User: The target is the YolD-like protein: MEEKTVSPIKKLTKLVTHTSYQLFDSFVNDTEKIAENVRLQRKFILELQKAATQHSLVILQVRANHKSNKYETLSGWVATKTIEKEVVMIRLRNQGQQLRMIPIEQIERITSLSPAGTQERLSK
The starting nanobody, numbered sequentially like the target, is: QVQLQESGGGLVQPGGSLRLSCAASGDTDGIIKVGWYRQSPGKQRELVATITVFGNTEHVYSVKGRFTISRENAKNAWYLQMNSLKPEDTGVYYCHAGRVFRPSSWGQGTQVTVSS

Predicted complex (target, then binder):
């Protein structure tokens, strides 16, 4: 006796499986990008805290927002000894020593220069 | 972009003095080191003196004791005080700004002529 195969179910299963792979691959890529961003932000925070202790000049390349392709260059000194809420306060070198709050996520590159002559460079 | 404008060159007798100025405008936040270079006719441009963002200076031996590089951080301006000038100091003097995240930049030069 020939049993009616689950052919429509198998087609739906293949379609669901194919769609699940596409969603899974997208999810894995997004998760890896988030994890890499967290690691980079921690490296930036550590470098900024080190620059505060060493009184290093920091030179930052900063996005206007996380989706912008426009960058600006800022320079100055870390104004606080600790970095809270993933923002850094920078006393600007070239704007009357104004304080500027910069979200760490918007930092693209850091160069720090210590008075002793050591230089550190970090980039996303 | 950053723009560098030199000034203060001229004609002076041996033993005289001149003060060169370099003013930066535009995107100056990346500047970490400024130098004065000079070029005599028929020769390559050569370093004269440098100053870092922290005020550390270096002068080439031929000008040490006679020339002094300095800066005015708040105004993005640098100076070369040239004393006891000699005919071999004749040339075009260029300001050079070393930058992070951007290529270095040069001024257009200012002529210094030391002759009797």
């Amino acid at each position: 006796m020939e049993e009616k195969t689950v052919s429509p179910i198998k087609k739906l299963t293949k379609l669901v499986t194919h769609t699940s792979y596409q969603l899974f691959d997208s999810f894995v890529n997004d998760t890896e990008k988030i994890a890499e961003n967290v690691r980079l932000q921690r490296k930036f925070i550590l470098e900024l805290q080190k620059a505060a202790t060493q009184h290093s000049l920091v030179i930052l390349q900063v996005r206007a927002n996380h989706k912008s392709n426009k960058y600006e260059t800022l320079s100055g000194w870390v104004a606080t000894k600790t970095i809270e809420k993933e923002v850094v306060m920078i006393r600007l070198r070239n704007q009357g020593q104004q304080l500027r709050m910069i979200p760490i996520e918007q930092i693209e590159r850091i160069t720090s220069l210590s008075p002793a002559g050591t230089q550190e460079r970090l980039s996303k | 972009q950053v723009q560098l404008q030199e000034s203060g060159g001229g004609l002076v007798q041996p033993g005289g003095s001149l003060r060169l100025s370099c003013a930066a405008s535009g995107d100056t936040d990346g500047i970490i080191k400024v130098g004065w270079y000079r070029q005599s006719p028929g020769k390559q441009r050569e370093l004269v003196a440098t100053i870092t963002v922290f005020g550390n200076t270096e002068h080439v031996y031929s000008v040490k004791g006679r020339f002094t590089i300095s800066r005015e951080n708040a105004k993005n301006a640098w100076y070369l005080q040239m004393n006891s000038l000699k005919p071999e100091d004749t040339g075009v003097y260029y300001c050079h700004a070393g930058r992070v995240f951007r290529p270095s930049s040069w001024g257009q030069g200012t002529q210094v002529t030391v002759s009797s």

Model: All structures and binding effects here are computed, and only experiments could confirm them.

User: Is Phe54→His + Phe101→Met expected to increase the nanobody's affinity?

Model: No, a large decrease is expected. Phe54 in CDR2 lies against the target's Leu57, Leu113, Ser114 and Pro115, while Phe101 in CDR3 covers its Ile59 to Gln61, Arg109 and Ile110. The mutant has no reliable pose. Polar histidine and flexible methionine may replace these rings poorly, though their effects can't be separated. The starting design remains the template, the best so far.

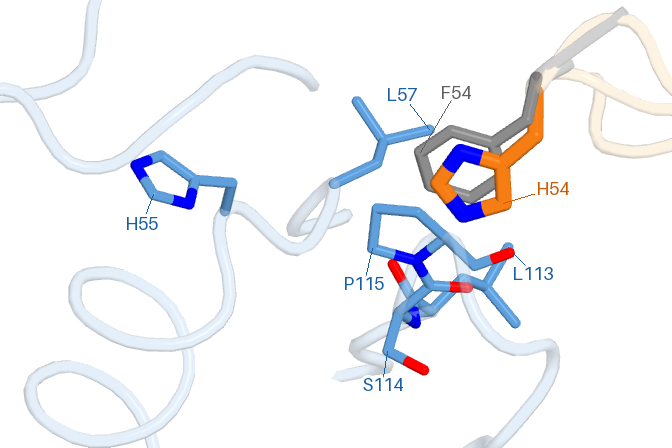
Phe54→His, overlaid on the template's pose, near the target's Leu57, Leu113 and Pro115, with the old side chain gray, the new orange and the target blue. Dashes in these pictures mark polar contacts in a single prediction; the text goes by what most predictions agree on, which may be fewer bonds.

User: If Thr28→Ile + Gly30→Ala + Thr52→Asn were the only differences from the template, would binding stay the same?

Model: No, it is predicted to increase, and this becomes the template. In CDR1, Ile28 rests against the target's Asn94, which threonine only grazed. Ala30 stays at the fringe, and CDR2 position 52 has no lasting contact either way. Phe101 also gains the target's Thr111, while Val53 loses its Arg93. No single mutation can take the credit.

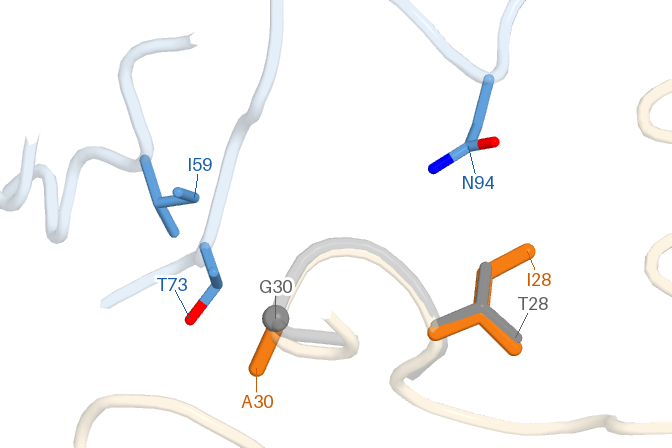
Thr28→Ile and Gly30→Ala with the target's Ile59, Thr73 and Asn94.

User: Would Ile28→Val make the binder better?

Model: Probably not; predicted binding looks unchanged. The shorter valine only brushes the target's Asn94, suggesting that isoleucine's closer contact matters little. The template keeps Ile28.

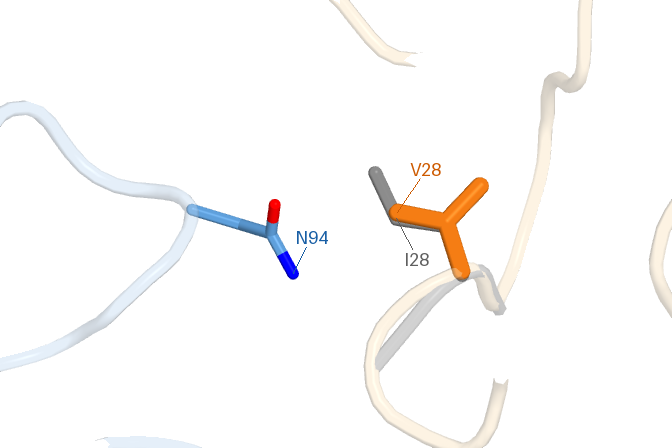
Ile28→Val beside the target's Asn94.

User: Is Asp27→Ser + Asp29→Leu + Ile31→Tyr expected to raise affinity?

Model: No, a steep fall is expected, and no dependable pose emerges. In the template's CDR1, Asp27 is peripheral, but Asp29 sits against the target's Thr73 to Ser75 and hydrogen-bonds to its Ser75, Arg93 and Asn94. Ile31's backbone also bonds to that arginine. Bulkier residues might disrupt this polar network, though none is tested alone.

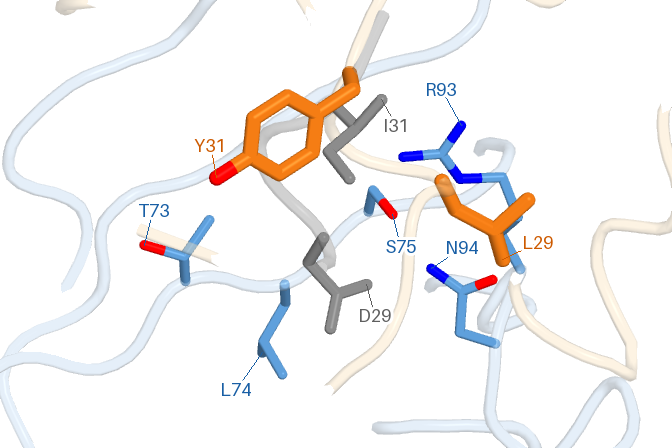
Asp29→Leu and Ile31→Tyr, overlaid on the template's pose, near the target's Ser75, Arg93 and Asn94.

User: With Phe54→Leu alone, would binding stay the same?

Model: No, it is predicted to decrease. Leucine keeps the target's Leu113 and Pro115 and touches its Leu57, but loses its Ser114. Over in CDR1, Asp29 and Ile31 lose their backbone hydrogen bonds, which may reflect a shift in how the nanobody sits. Phe54 stays.

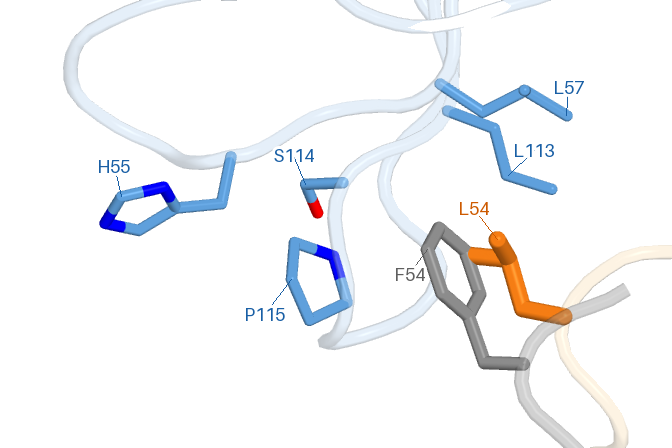
Phe54→Leu among the target's Leu57, Leu113, Ser114 and Pro115.

User: Would Asp29→Ala improve the binder?

Model: Probably not; it looks unchanged in the predictions. Alanine gives up the side-chain hydrogen bonds to the target's Ser75 and Asn94, yet still touches its Thr73 and Leu74 and keeps the backbone bonds to its Ser75 and Arg93. The loop's placement thus seems to matter more than the carboxylate. The template retains Asp29.

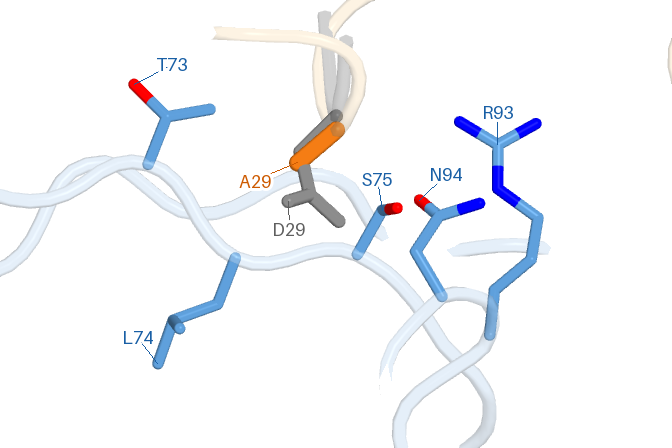
Asp29→Ala with the target's Thr73, Leu74, Ser75, Arg93 and Asn94.

User: Should we expect higher affinity from Ile28→Thr + Ala30→Ser + Phe54→Leu?

Model: No, much lower affinity is expected, without a trustworthy pose. Leu54 was already unfavorable alone. The larger drop suggests a further cost from placing polar residues in CDR1, near the target's Asn94, Ile59 and Thr73, but there are no modelled contacts to confirm this.

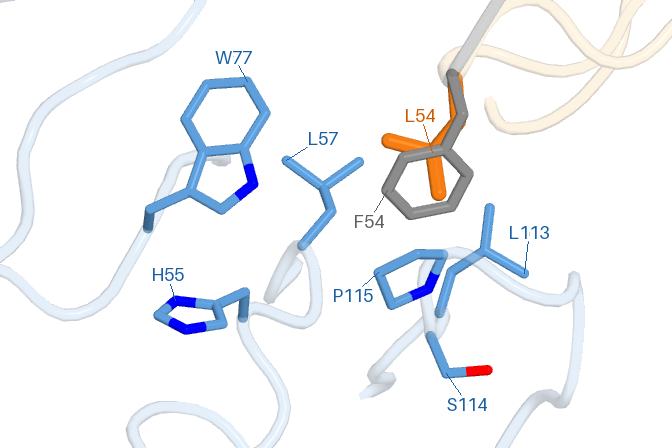
Phe54→Leu near the target's Leu57, Trp77, Leu113 and Pro115.

User: If only Phe101→Ile differed, would binding hold steady?

Model: No, the prediction is a decrease. Phenylalanine spans the target's strand residues Ile59, Gln61, Arg109 and Thr111; isoleucine leaves them and meets its Arg121 instead. The binder's Ile32 also loses the target's Ile59, and gains at its Arg93 don't compensate. A broad, flat ring seems to suit this surface better than a branched chain, so Phe101 stays.

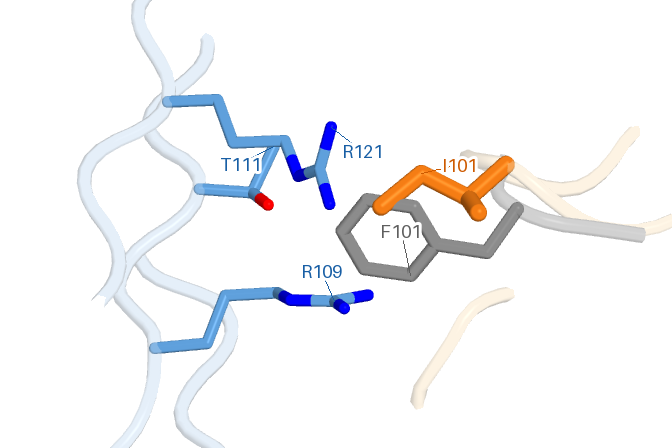
Phe101→Ile, with the template overlaid on the new pose, near the target's Arg109, Thr111 and Arg121.

User: Would Asp27→Ser + Asp29→Glu + Val53→Ile make a better binder?

Model: Probably not; it is predicted to be far worse, with no convincing pose. Glutamate keeps the charge at 29 but may be too long for the site by the target's Ser75, where little alanine was tolerated. Isoleucine also adds bulk where Val53 meets the target's Leu57, so the cause is uncertain.

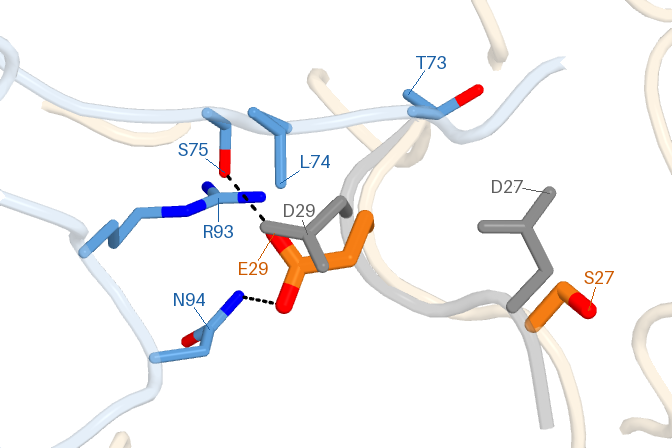
Asp27→Ser and Asp29→Glu near the target's Thr73, Ser75 and Asn94.

User: Is Val53→Glu + Arg102→Gln expected to increase affinity?

Model: Yes, an increase is expected, and both enter the template. Glu53 in CDR2 keeps valine's contact with the target's Leu57 and adds a salt bridge to its Arg93. In CDR3, Arg102 only skimmed the target's Thr73, and glutamine makes no persistent contact. The salt bridge is a plausible explanation, but removing a positive charge could contribute too.

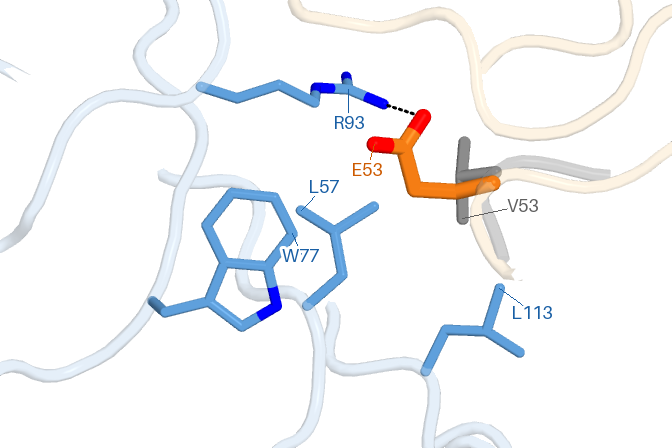
Val53→Glu with the target's Leu57, Trp77 and Arg93.

User: Would binding be the same with just Val100→Ala?

Model: No, it is predicted to increase, making this the template. Alanine in CDR3 still touches the target's Ile59 and Thr111. Meanwhile Ile32 gains the target's Leu113 and Gln119, and Asn52 also reaches that leucine. The smaller side chain may let the neighboring loops settle closer.

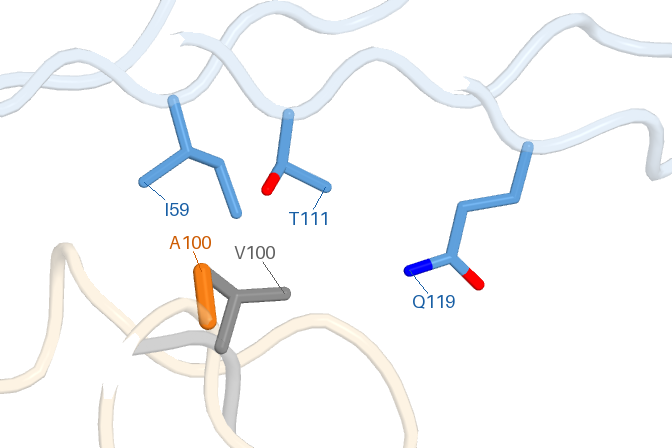
Val100→Ala with the target's Ile59, Thr111 and Gln119.

User: Would Phe54→Val make the binder better?

Model: Probably not; modelled binding is about the same, and Phe54 is kept. Valine holds the target's Leu57, Leu113 and Pro115 but loses its Ser56 and Ser114. Glu53 loses some packing, while the binder's Asn56 gains a hydrogen bond to the target's Gly117 backbone, perhaps compensating. Leucine fared worse in an earlier template, so size alone doesn't explain this position.

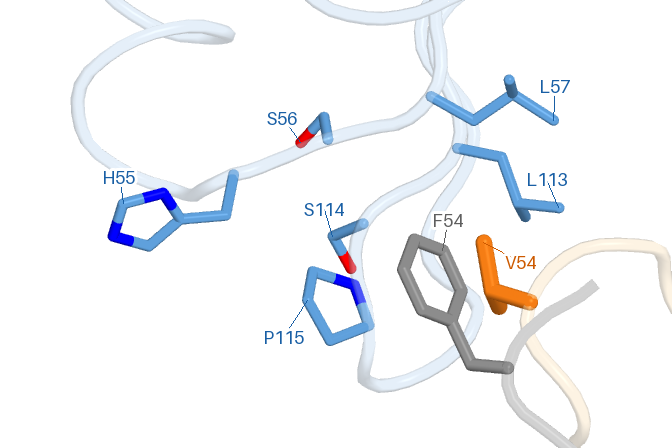
Phe54→Val among the target's Ser56, Leu57, Leu113 and Pro115.

User: Is affinity expected to rise with Asp27→Ser + Ile32→Val?

Model: No, it is expected to fall. Ser27 loses a faint contact with the target's Thr73. Val32, one carbon shorter than isoleucine, keeps the target's Ile59 but no longer reaches its Leu113 or Gln119. Asn52 loses that leucine too, and Glu53 loses the target's Trp77. The template stands.

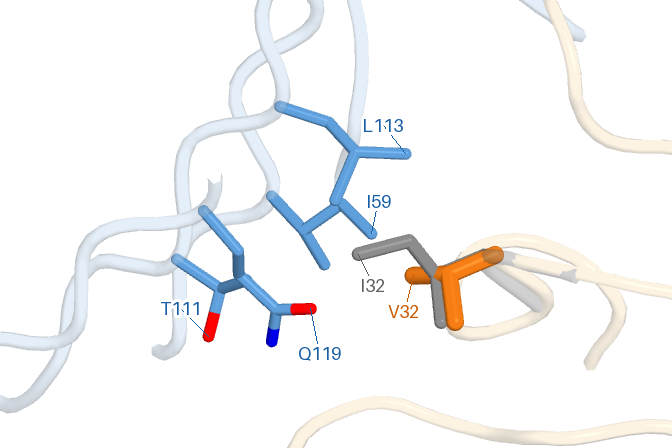
Ile32→Val with the target's Ile59, Leu113 and Gln119.

User: If Asp27→Ser were the only difference, would binding remain the same?

Model: Yes, it is predicted to stay about the same, so the template is unchanged. The faint touch on the target's Thr73 seems dispensable, which points to Ile32→Val as the costly mutation in the previous mutant.

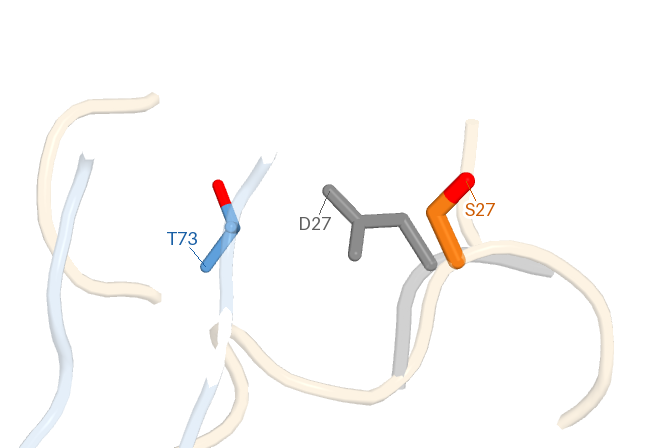
Asp27→Ser beside the target's Thr73.

User: Would Asp29→Asn + Glu53→Asp + Phe54→Asp improve the binder?

Model: Probably not; predicted binding is far weaker. Asn29 preserves most of the hydrogen bonding, and Asp53 keeps the salt bridge to the target's Arg93, though not the contact with its Trp77. Asp54 abandons the hydrophobic patch, merely grazing the target's Pro115, and Ile32 and Asn52 lose its Leu113. A charge facing that patch is the likeliest cause, though it isn't isolated.

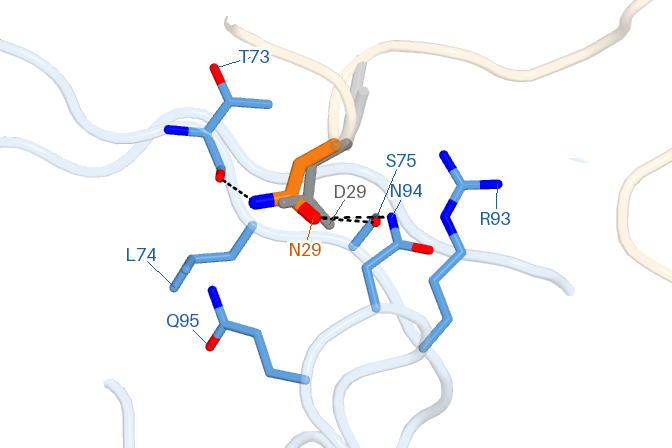
Asp29→Asn with the target's Thr73, Ser75, Arg93 and Asn94.

User: Is Asp27→Gly + Ile28→Leu + Phe54→Leu expected to strengthen binding?

Model: No, weaker binding is expected. Gly27 leaves the target's Thr73, and Leu28 loosens against its Asn94. Leu54 retains most of the ring's contacts but not the target's Ser56, while Glu53 loses its hold on the target's Leu57 and Trp77. This fits the earlier Leu54 result, though the CDR1 mutations may contribute.

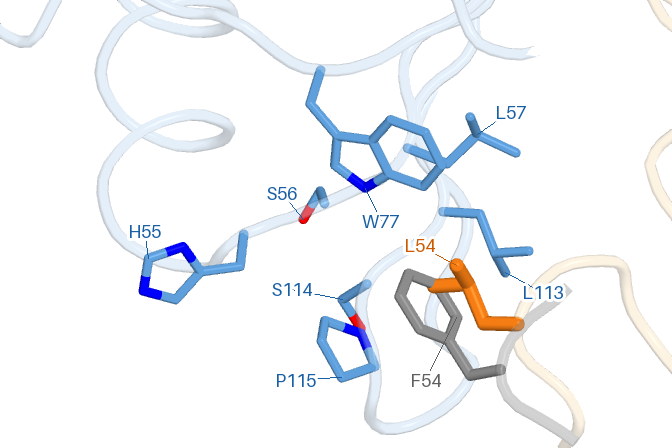
Phe54→Leu among the target's Ser56, Leu57, Trp77 and Leu113.

User: With only Asn56→Val, would binding stay the same?

Model: No, a decrease is predicted. This CDR2 asparagine lightly touches the target's Pro115 and Gly117; valine brushes only the proline, and Ile32 loses the target's Leu113 and Gln119. Branched valine may alter the loop's shape, but such light contacts don't explain the result well. Asn56 stays.

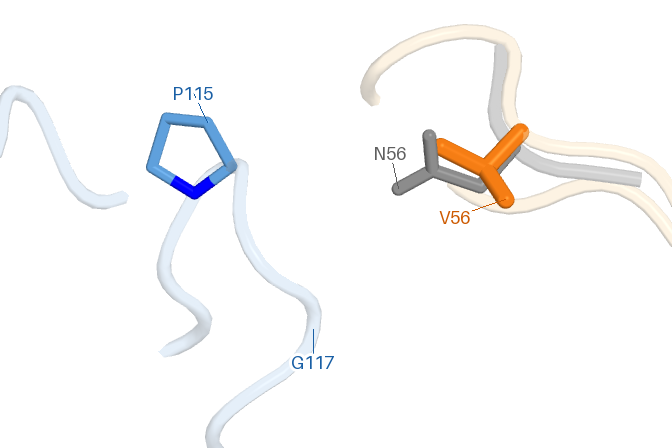
Asn56→Val near the target's Pro115 and Gly117.

User: Which design comes out best?

Model: The one carrying Thr28→Ile + Gly30→Ala + Thr52→Asn + Val53→Glu + Val100→Ala + Arg102→Gln. It is predicted to bind far better than the start, with a confidently modelled interface.

Its sequence is: QVQLQESGGGLVQPGGSLRLSCAASGDIDAIIKVGWYRQSPGKQRELVATINEFGNTEHVYSVKGRFTISRENAKNAWYLQMNSLKPEDTGVYYCHAGRAFQPSSWGQGTQVTVSS

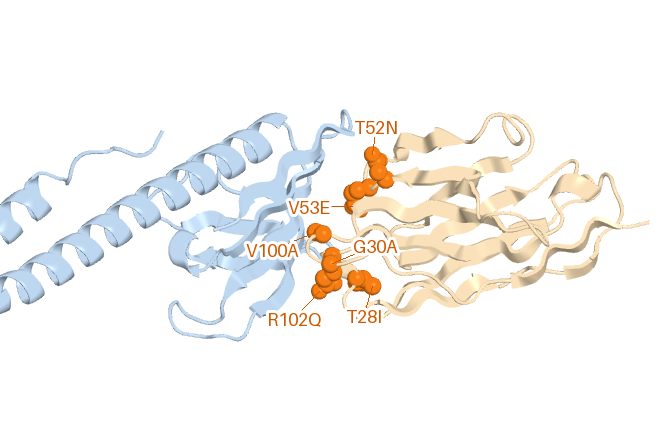
The final complex, with the target pale blue, the binder pale orange and side chains that differ from the start as orange spheres.

User: What does this target want from a binder?

Model: The predictions favor nonpolar cover for the strands around the target's Ile59, Thr111 and Leu113: an aromatic ring at binder position 101, a small alanine at 100 and isoleucine's reach at 32. At 54, facing the target's Leu57 and Pro115, they favor phenylalanine, with valine tolerated.

On the polar side, they favor backbone hydrogen bonds from binder positions 29 and 31 to the target's Arg93, and from 29 to its Ser75, with aspartate or alanine at 29. Glu53 pairs with that arginine, though its benefit appears only together with Gln102. Position 27 accepts serine, and 28 accepts valine.

They disfavor isoleucine at 101, valine at 32 or 56, and leucine at 54. Longer side chains at 29 and polar ones at 54 also look risky, although that evidence comes only from combined mutations.